The target was a cyclic diguanosine monophosphate-binding protein from Anaerobiospirillum, or possibly one domain of it: MERRKYSRISLDLPGVLESEVQRKNYIVHVRDVSLKGAFVELANFEEDPHIFSGQRYTLVIQLQATTKIVMKMTCRHVSGKSLGLECNHVDPESISHLKRLVEMNIGRSDVLNRELNVLIKAQS

The starting binder was a nanobody (VHH) of 116 residues: QLQLVESGGGLVQAGGSLRLSCTASGSTSIMGWFRQGPGKEREFVAVIIVRTGTTYYVDSVKGRFTISRDNAKNTLYLQMNSLKSEDTAVYYCAARAPRRGLDEYWGKGTRVTVSS

The two are predicted to dock like this:
């Protein structure tokens, strides 16, 4: 069975990037997201000592009042006000919400299910 | 392009001390030290905000390491005391320049080996 690259969907959703070390939150625009990672831009640029490659964050994307996507991330690249984030962990509830988000944006649930199954196995 | 040159690494016995230096070729807004141990990912050690002098440290080095800066020489220091074998790593100087967003500038690193 061939391993597939994870689908990335282009978005413009607000999100919050939480620093695990300094307990500081950053408002971001989520430009794309997949089960492997995310590309985000700071909504309000601030020079901050804790935004460097290698730092760990929790990305929270609030979809509805009781529905959110929570992803544990490592920052792999920064440029300008943008961060490239690699996903280290995402819980099953957030996987379900991400699946629905991608389905609403690409209309191809069969493709998404195959890609999510690959990622779930890799995380196990 | 902002350039960073580290120096001061070497071999030291556990319990010993070492001072690392990093000279920047231009203006910086934030400077810091990161390290990468054998088989590990690069991790944060310490950072200083140039304008205010405010410092932050990873918990494992608090009380043992001191970050400081000489503004006149544009030089960052890391005084490392009470060194442990777990401090063995390549230490990288990192910086951000004023008005360049989050763009990172990194030195090539200086090796610190702590022997028991």
């Amino acid at each position: 069975m061939e391993r597939r690259k994870y689908s990335r969907i282009s978005l413009d959703l607000p999100g919050v990037l939480e620093s695990e070390v300094q307990r500081k939150n950053y408002i971001v625009h989520v430009r794309d997201v997949s089960l492997k990672g995310a590309f985000v831009e700071l909504a309000n640029f601030e020079e901050d000592p804790h935004i460097f490659s290698g730092q760990r964050y929790t990305l929270v994307i609030q979809l509805q009042a009781t529905t959110k996507i929570v992803m544990k991330m490592t920052c792999r690249h920064v440029s300008g006000k943008s961060l490239g984030l690699e996903c280290n962990h995402v819980d099953p509830e957030s996987i379900s919400h991400l699946k629905r988000l991608v389905e609403m944006n690409i209309g191809r649930s069969d493709v998404l299910n195959r890609e999510l199954n690959v990622l779930i196995k890799a995380q196990s | 392009q902002l350039q960073l040159v580290e120096s001061g690494g070497g071999l030291v016995q556990a319990g010993g001390s070492l001072r690392l230096s990093c000279t920047a070729s231009g203006s910086t807004s934030i400077m810091g030290w990161f390290r990468q141990g054998p088989g590990k990912e690069r991790e944060f050690v310490a950072v200083i905000i140039v304008r205010t002098g405010t410092t932050y440290y990873v918990d494992s080095v608090k009380g043992r390491f001191t970050i400081s800066r000489d503004n006149a020489k544009n030089t960052l220091y890391l005084q490392m005391n009470s060194l442990k074998s777990e401090d063995t790593a390549v230490y990288y100087c990192a910086a951000r320049a004023p008005r360049r967003g989050l763009d990172e500038y990194w030195g090539k690193g200086t090796r610190v080996t702590v022997s028991s």

The site centred on a target loop from F45 to S53, in which the acidic E46, E47 and D48 led into P49, H50 and the hydrophobic I51 and F52. It also took in strand residues such as L42, V78 and L83, and a short loop at G80 and K81. Numbering here is sequential along each chain and follows no antibody scheme.

At the outset, binder I30, F34, A94, R96 and E104 gathered around target F52. Binder L102 lay among target L42, F45, I51, V78 and L83, and binder E41 formed a salt bridge with target R76. Every structure and outcome described here reflects a computed view of the interface, and none was measured in a laboratory. Each mutant was compared with its parent, the best design up to that point.

## Mutant 1: I49M

Once I was changed to M at position 49, the binder was predicted to grip the target more tightly than its parent did. The isoleucine had made no lasting contact, whereas methionine lay against target E47 and P49, and binder I30 also gained contact with E47. The longer, unbranched side chain probably reached a surface that isoleucine could not. This mutant became the parent.

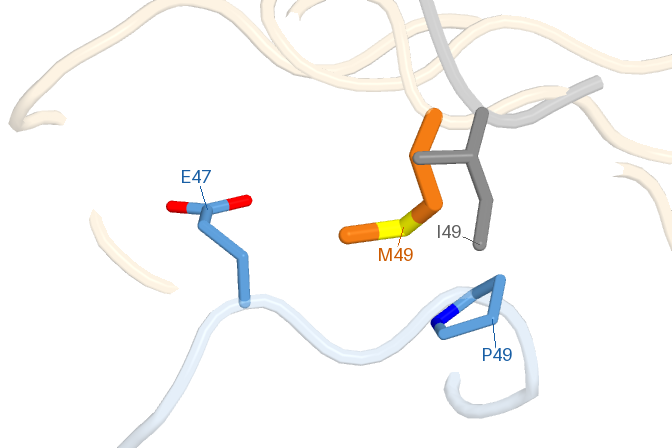
I to M at binder position 49, with the old side chain in gray, the new one in orange, and target E47 and P49 in blue. Throughout, dashed lines are the polar contacts of just the one model drawn; some don't hold up in repeat predictions, and the text doesn't count them.

## Mutant 2: I30T

The mutant with I to T at position 30 was predicted to bind less tightly than the parent. Isoleucine had rested on target E47, D48 and P49, but with threonine the binder could not be placed reliably. Threonine keeps the branched shape while being smaller and more polar, which suggested that nonpolar bulk mattered here, even beside acidic residues. The binder kept I30.

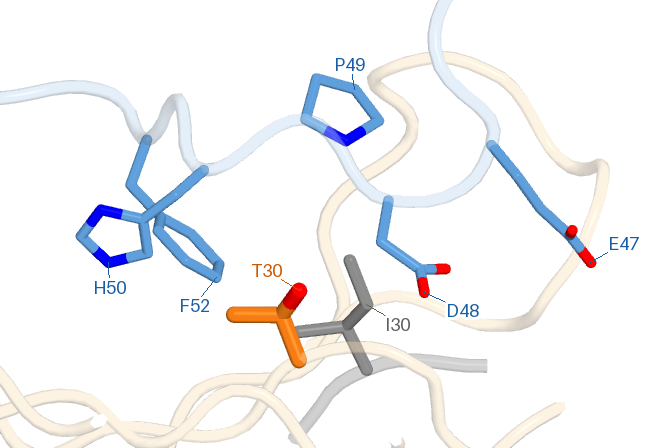
I to T at binder position 30, with target E47, D48, P49, H50 and F52.

## Mutant 3: G101S

The binder was changed from G to S at position 101, and predicted binding was enhanced. Both residues only grazed target F45 and G80, but the neighbouring binder R100 gained contact with F45. Serine allows fewer backbone conformations than glycine and may have steadied the binder loop, an indirect effect that the contacts could not establish. The mutation was carried forward.

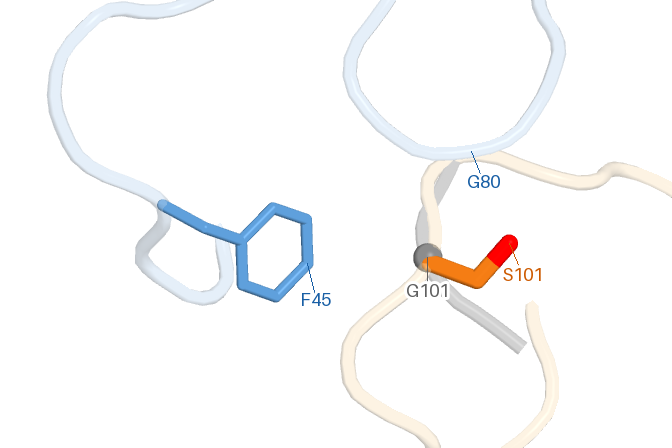
G to S at binder position 101, with target F45 and G80.

## Mutant 4: A94F

With A to F at position 94, modelled binding was essentially unaffected. Alanine had touched target F52, while the much larger ring found no stable partner. Binder I30 and R96 also lost their packing against F52, and binder F34 lost target Q55. The contacts did not explain why these losses cost so little. The parent was retained.

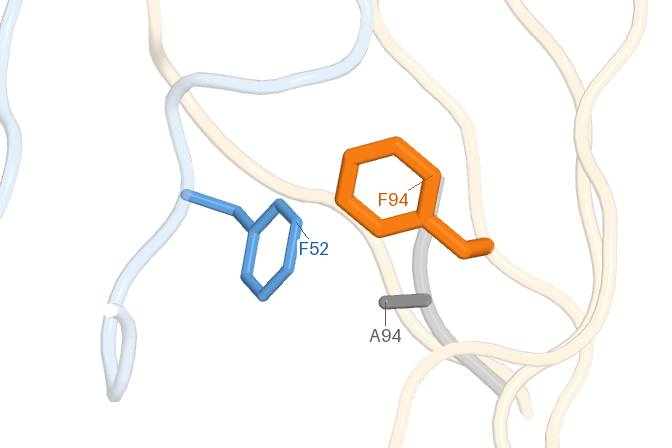
A to F at binder position 94, with target F52.

## Mutant 5: R96K

Changing R to K at position 96 raised the predicted affinity. Arginine had donated hydrogen bonds to the backbone of target D48 and I51 while lying against F52. Lysine kept the I51 bond and the F52 contact but gave up D48, so the gain did not come from added contacts at this position. Its compact charged tip may simply have fitted the target loop better. K96 passed into the parent.

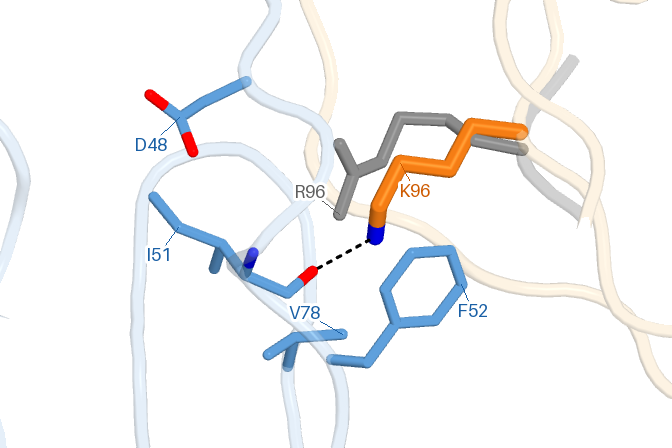
R to K at binder position 96, with target D48, I51, F52 and V78.

## Mutant 6: L102T

After L was changed to T at position 102, the binder was expected to hold the target far more loosely than the parent did. Leucine had nestled among target L42, F45, I51, V78, G80, K81 and L83, with a hydrogen bond from its backbone to that of G80. The mutant had no dependable binding geometry. Threonine was probably too short and polar for this largely hydrophobic pocket, and leucine stayed.

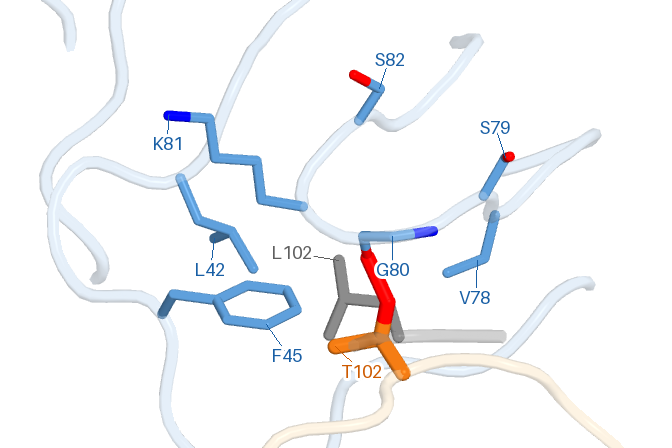
L to T at binder position 102, with target L42, F45 and V78 through S82.

## Mutant 7: I30F

The mutant carrying I to F at position 30 bound less tightly than the parent in the prediction. Phenylalanine preserved the contacts with target E47, D48 and P49 but lacked the one that isoleucine made with F52 in this parent. Hydrophobicity alone therefore seemed insufficient, and a flat ring may have matched the surface less well than a compact branched chain. The mutation was dropped.

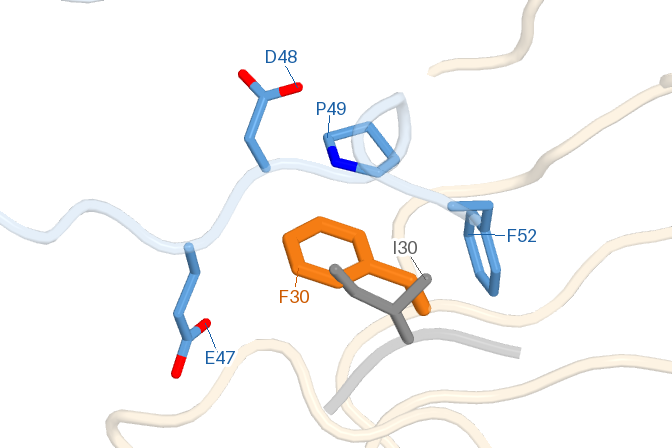
I to F at binder position 30, with target E47, D48, P49 and F52.

## Mutant 8: I30L

A change of I to L at position 30 was followed by an impairment of computed binding. Leucine kept target F52 but exchanged E47, D48 and P49 for H50. Binder V47, M49 and Y56 all lost target P49, although Y56 gained target Q22 and binder L102 picked up P49. Moving the branch point by a single carbon apparently shifted the packing around the proline. The parent was unchanged.

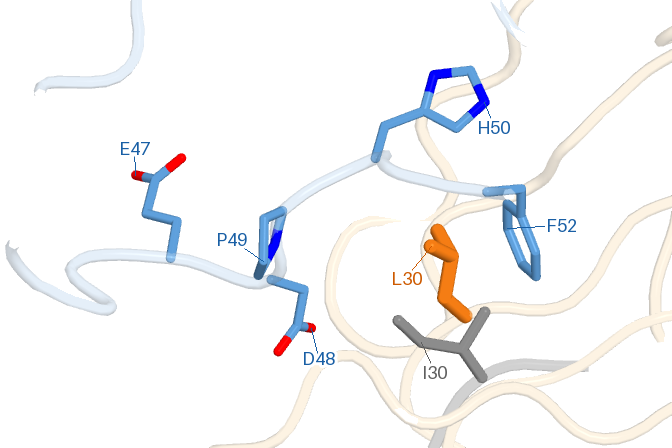
I to L at binder position 30, with target E47, D48, P49, H50 and F52.

## Mutant 9: S101A

With S to A at position 101, predicted binding suffered severely. Serine had only brushed target F45 and G80, whereas alanine settled against G80. Binder F44 and Y56 gained target Q55 and Q22 respectively, and the backbone of binder R99 formed a hydrogen bond to target E47, but binder L102 lost target L83. The serine hydroxyl may have supported a loop shape that seated the leucine fully, though the contacts did not clearly account for so large a penalty. Serine was kept.

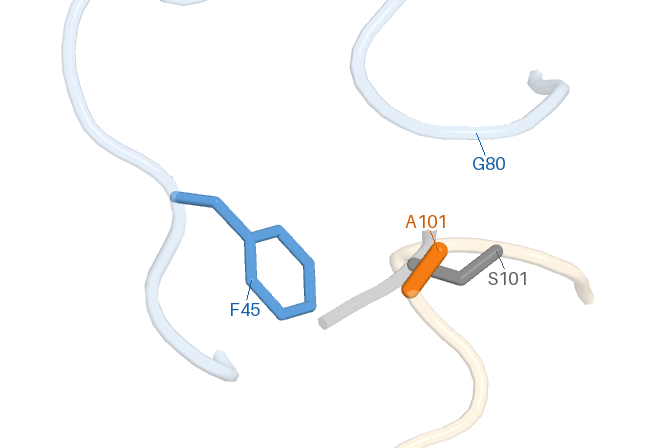
S to A at binder position 101, with target F45 and G80.

## Mutant 10: K96G

Changing K to G at position 96 sharply lowered the predicted affinity. The mutation removed the side chain that had bonded to the backbone of target I51 and leaned on F52, and no trustworthy arrangement of the complex emerged. Added backbone flexibility may have compounded the loss. Lysine remained in the parent.

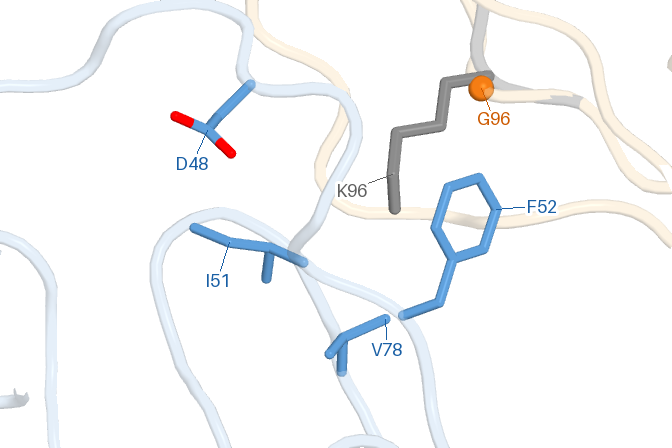
K to G at binder position 96, laid onto the parent's pose, with target D48, I51, F52 and V78.

## Mutant 11: P98A

Once P was changed to A at position 98, the modelled binder gripped the target more tightly than its parent did. Proline had only skimmed target E47, and alanine made no persistent contact at all. Next door, binder R99 gained packing against E47, while binder R100 lost target F45. Releasing the backbone from the proline ring plausibly let these arginines settle differently along the acidic stretch. This mutant became the parent.

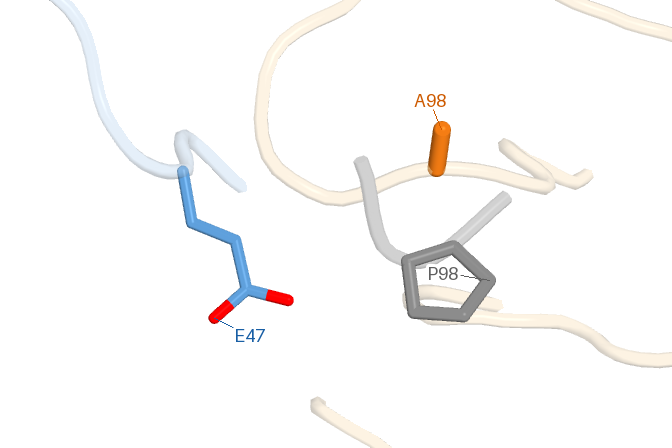
P to A at binder position 98, with target E47.

## Mutant 12: I30Y

The mutant with I to Y at position 30 was predicted to bind far less tightly than the parent. Tyrosine kept target D48 and P49, traded E47 for H50, and added a hydrogen bond to the D48 backbone. Binder R100 regained target F45, but binder V47 lost target P49, and binder M49 lost both E47 and P49. The bulky ring seemed to disrupt more neighbouring packing than its hydrogen bond could repay, and it was not kept.

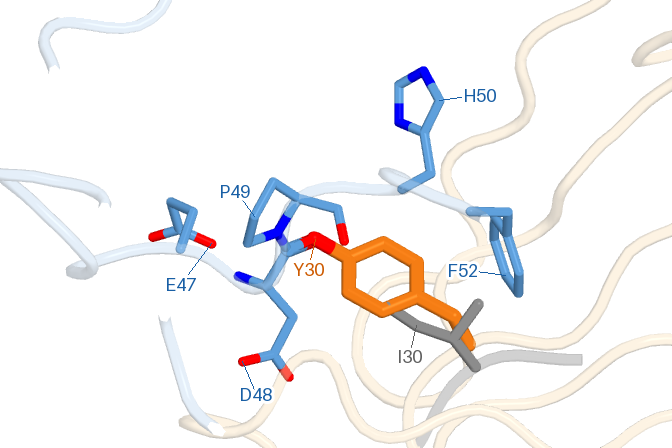
I to Y at binder position 30, with target E47, D48, P49, H50 and F52.

## Mutant 13: E104S

The binder was changed from E to S at position 104, and predicted binding was greatly impaired. Glutamate had lain along target F52, S53 and V78, with hydrogen bonds to both the backbone and the side chain of S53. With serine, the placement of the binder became uncertain. Serine can also form hydrogen bonds, but it presumably lacked the reach or charge to replace these. Glutamate was retained.

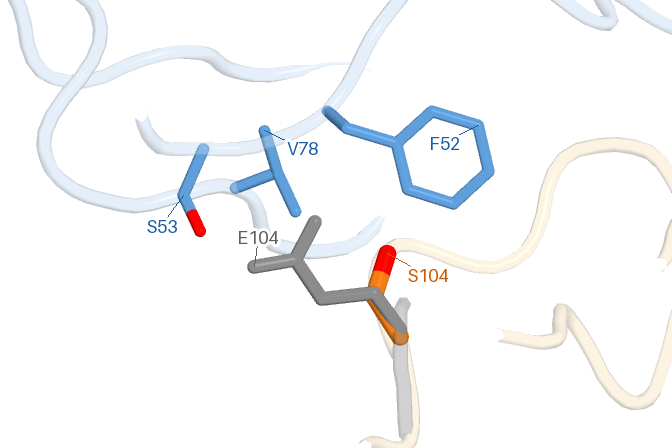
E to S at binder position 104, laid onto the parent's pose, with target F52, S53 and V78.

## Mutant 14: K96V

With K to V at position 96, computed binding suffered heavily. No well-defined complex was obtained. Valine offered hydrocarbon that might have met target F52, but it was short and had no side-chain donor for the backbone of target I51, which probably left it unable to stand in for lysine. The mutation was discarded.

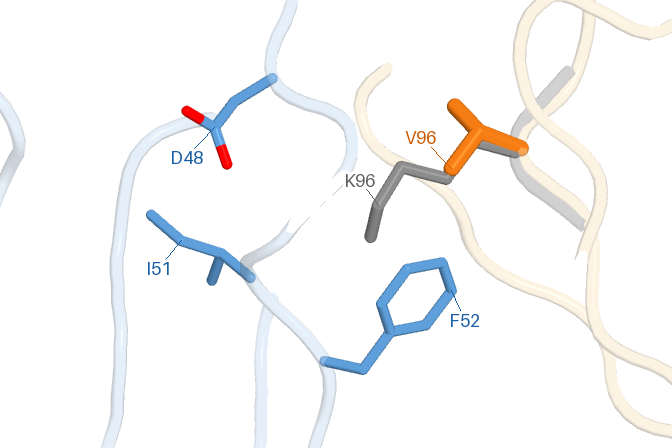
K to V at binder position 96, laid onto the parent's pose, with target D48, I51 and F52.

## Mutant 15: K96M

Changing K to M at position 96 greatly lowered the expected affinity. Methionine approximates the length and flexibility of lysine, yet the binder again could not be positioned with confidence. Since both arginine and lysine had supported a complex, the likely requirement was a positively charged donor reaching the backbone of target I51, beyond any packing against F52. The binder kept K96.

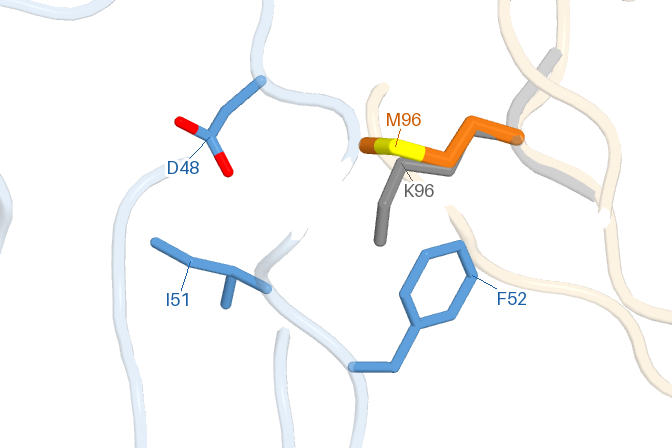
K to M at binder position 96, laid onto the parent's pose, with target D48, I51 and F52.

## Mutant 16: R100G

After R was changed to G at position 100, the binder was predicted to hold the target more loosely than the parent did. Arginine had rested against target E46 and formed a salt bridge with it, while glycine made only glancing contact with target F45. Loss of the charge pair, perhaps together with a more mobile loop, was the probable cause. Arginine stayed.

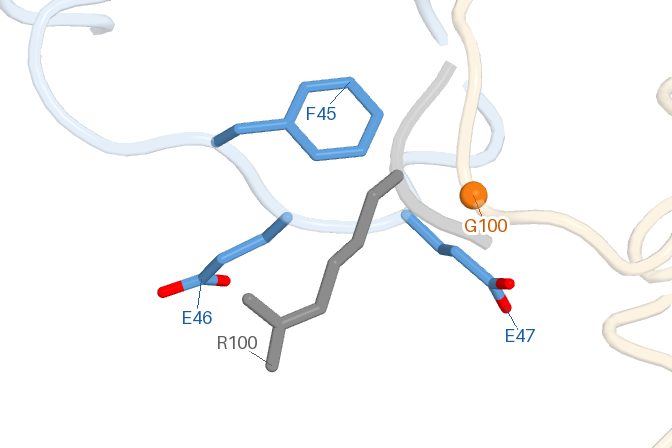
R to G at binder position 100, with target F45, E46 and E47.

## Mutant 17: D103K

The mutant carrying D to K at position 103 was computed to bind far less tightly than the parent. Aspartate had accepted a hydrogen bond from the backbone of target G80, and the mutant found no convincing fit to the site. A lysine side chain cannot accept that bond, and its positive charge may also have been unwelcome near target K81. Aspartate was retained.

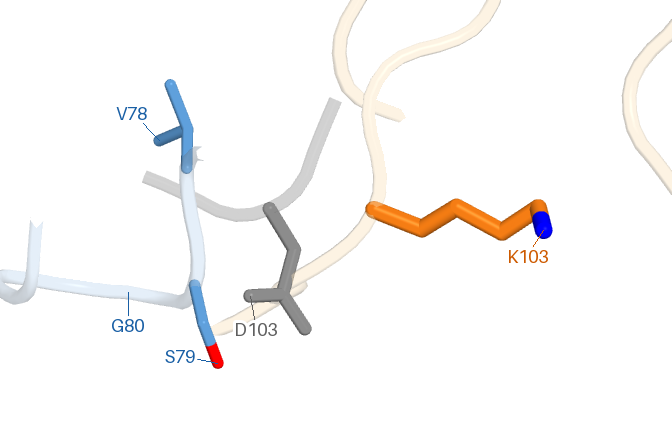
D to K at binder position 103, with target V78, S79 and G80.

## Mutant 18: A94V

A change of A to V at position 94 had essentially no net effect on predicted binding. Valine touched target F52 as alanine had. Binder V47 gained contact with that ring while binder E104 and W106 lost it, so the added bulk appeared merely to redistribute the packing. The parent was retained.

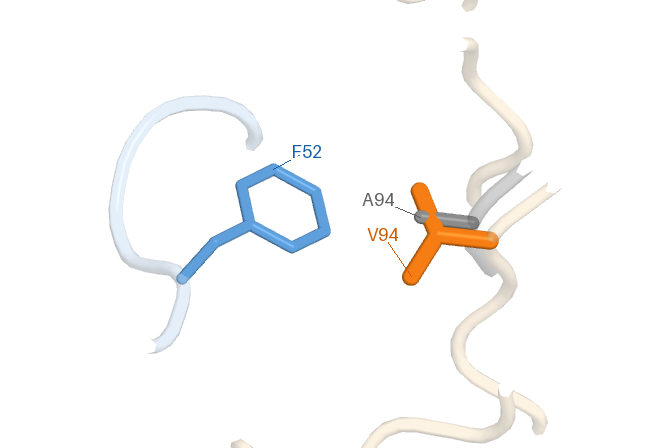
A to V at binder position 94, with target F52.

## The resulting design

The best design was mutant 11, which combined I to M at position 49, R to K at position 96, P to A at position 98 and G to S at position 101. Its interface was modelled with confidence, and it was predicted to bind far better than the starting nanobody.

Its sequence was: QLQLVESGGGLVQAGGSLRLSCTASGSTSIMGWFRQGPGKEREFVAVIMVRTGTTYYVDSVKGRFTISRDNAKNTLYLQMNSLKSEDTAVYYCAAKAARRSLDEYWGKGTRVTVSS

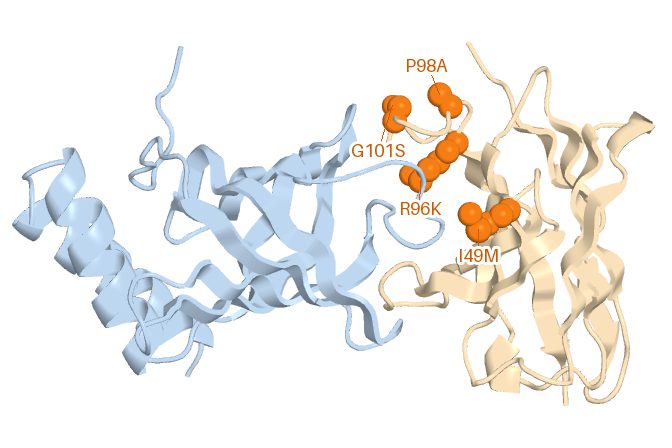
The whole final complex, with the target in pale blue, the binder in pale orange, and the side chains that differ from the start as orange spheres.

## What the predictions favored

The predictions favored a hydrophobic anchor flanked by polar groups that bonded to the target backbone. Binder L102 supplied the anchor, in the pocket lined by target L42, F45, I51, V78 and L83. Around it, the preferred binder residues were a long, positive donor at position 96 for target I51, with lysine ahead of arginine, an aspartate at 103 for target G80, and a glutamate at 104 for target S53.

Along target E46 to P49, the modelled interface did best with both shape and charge matched. Isoleucine at binder position 30 outperformed every alternative tried, methionine at 49 provided reach, and binder R99 and R100 paired with target E47 and E46 respectively, although R99 itself was never varied. Alanine at binder position 98 and serine at 101 were favored despite making little contact, probably through the shape of their loop.

The changes to avoid, according to the predictions, were a small polar residue in place of the anchor at 102, an uncharged residue at 96, charge reversal at 103, truncation at 100 or 104, alanine at 101, and a smaller, aromatic or differently branched side chain at 30. Extra bulk at position 94, beside target F52, was tolerated but brought no predicted gain.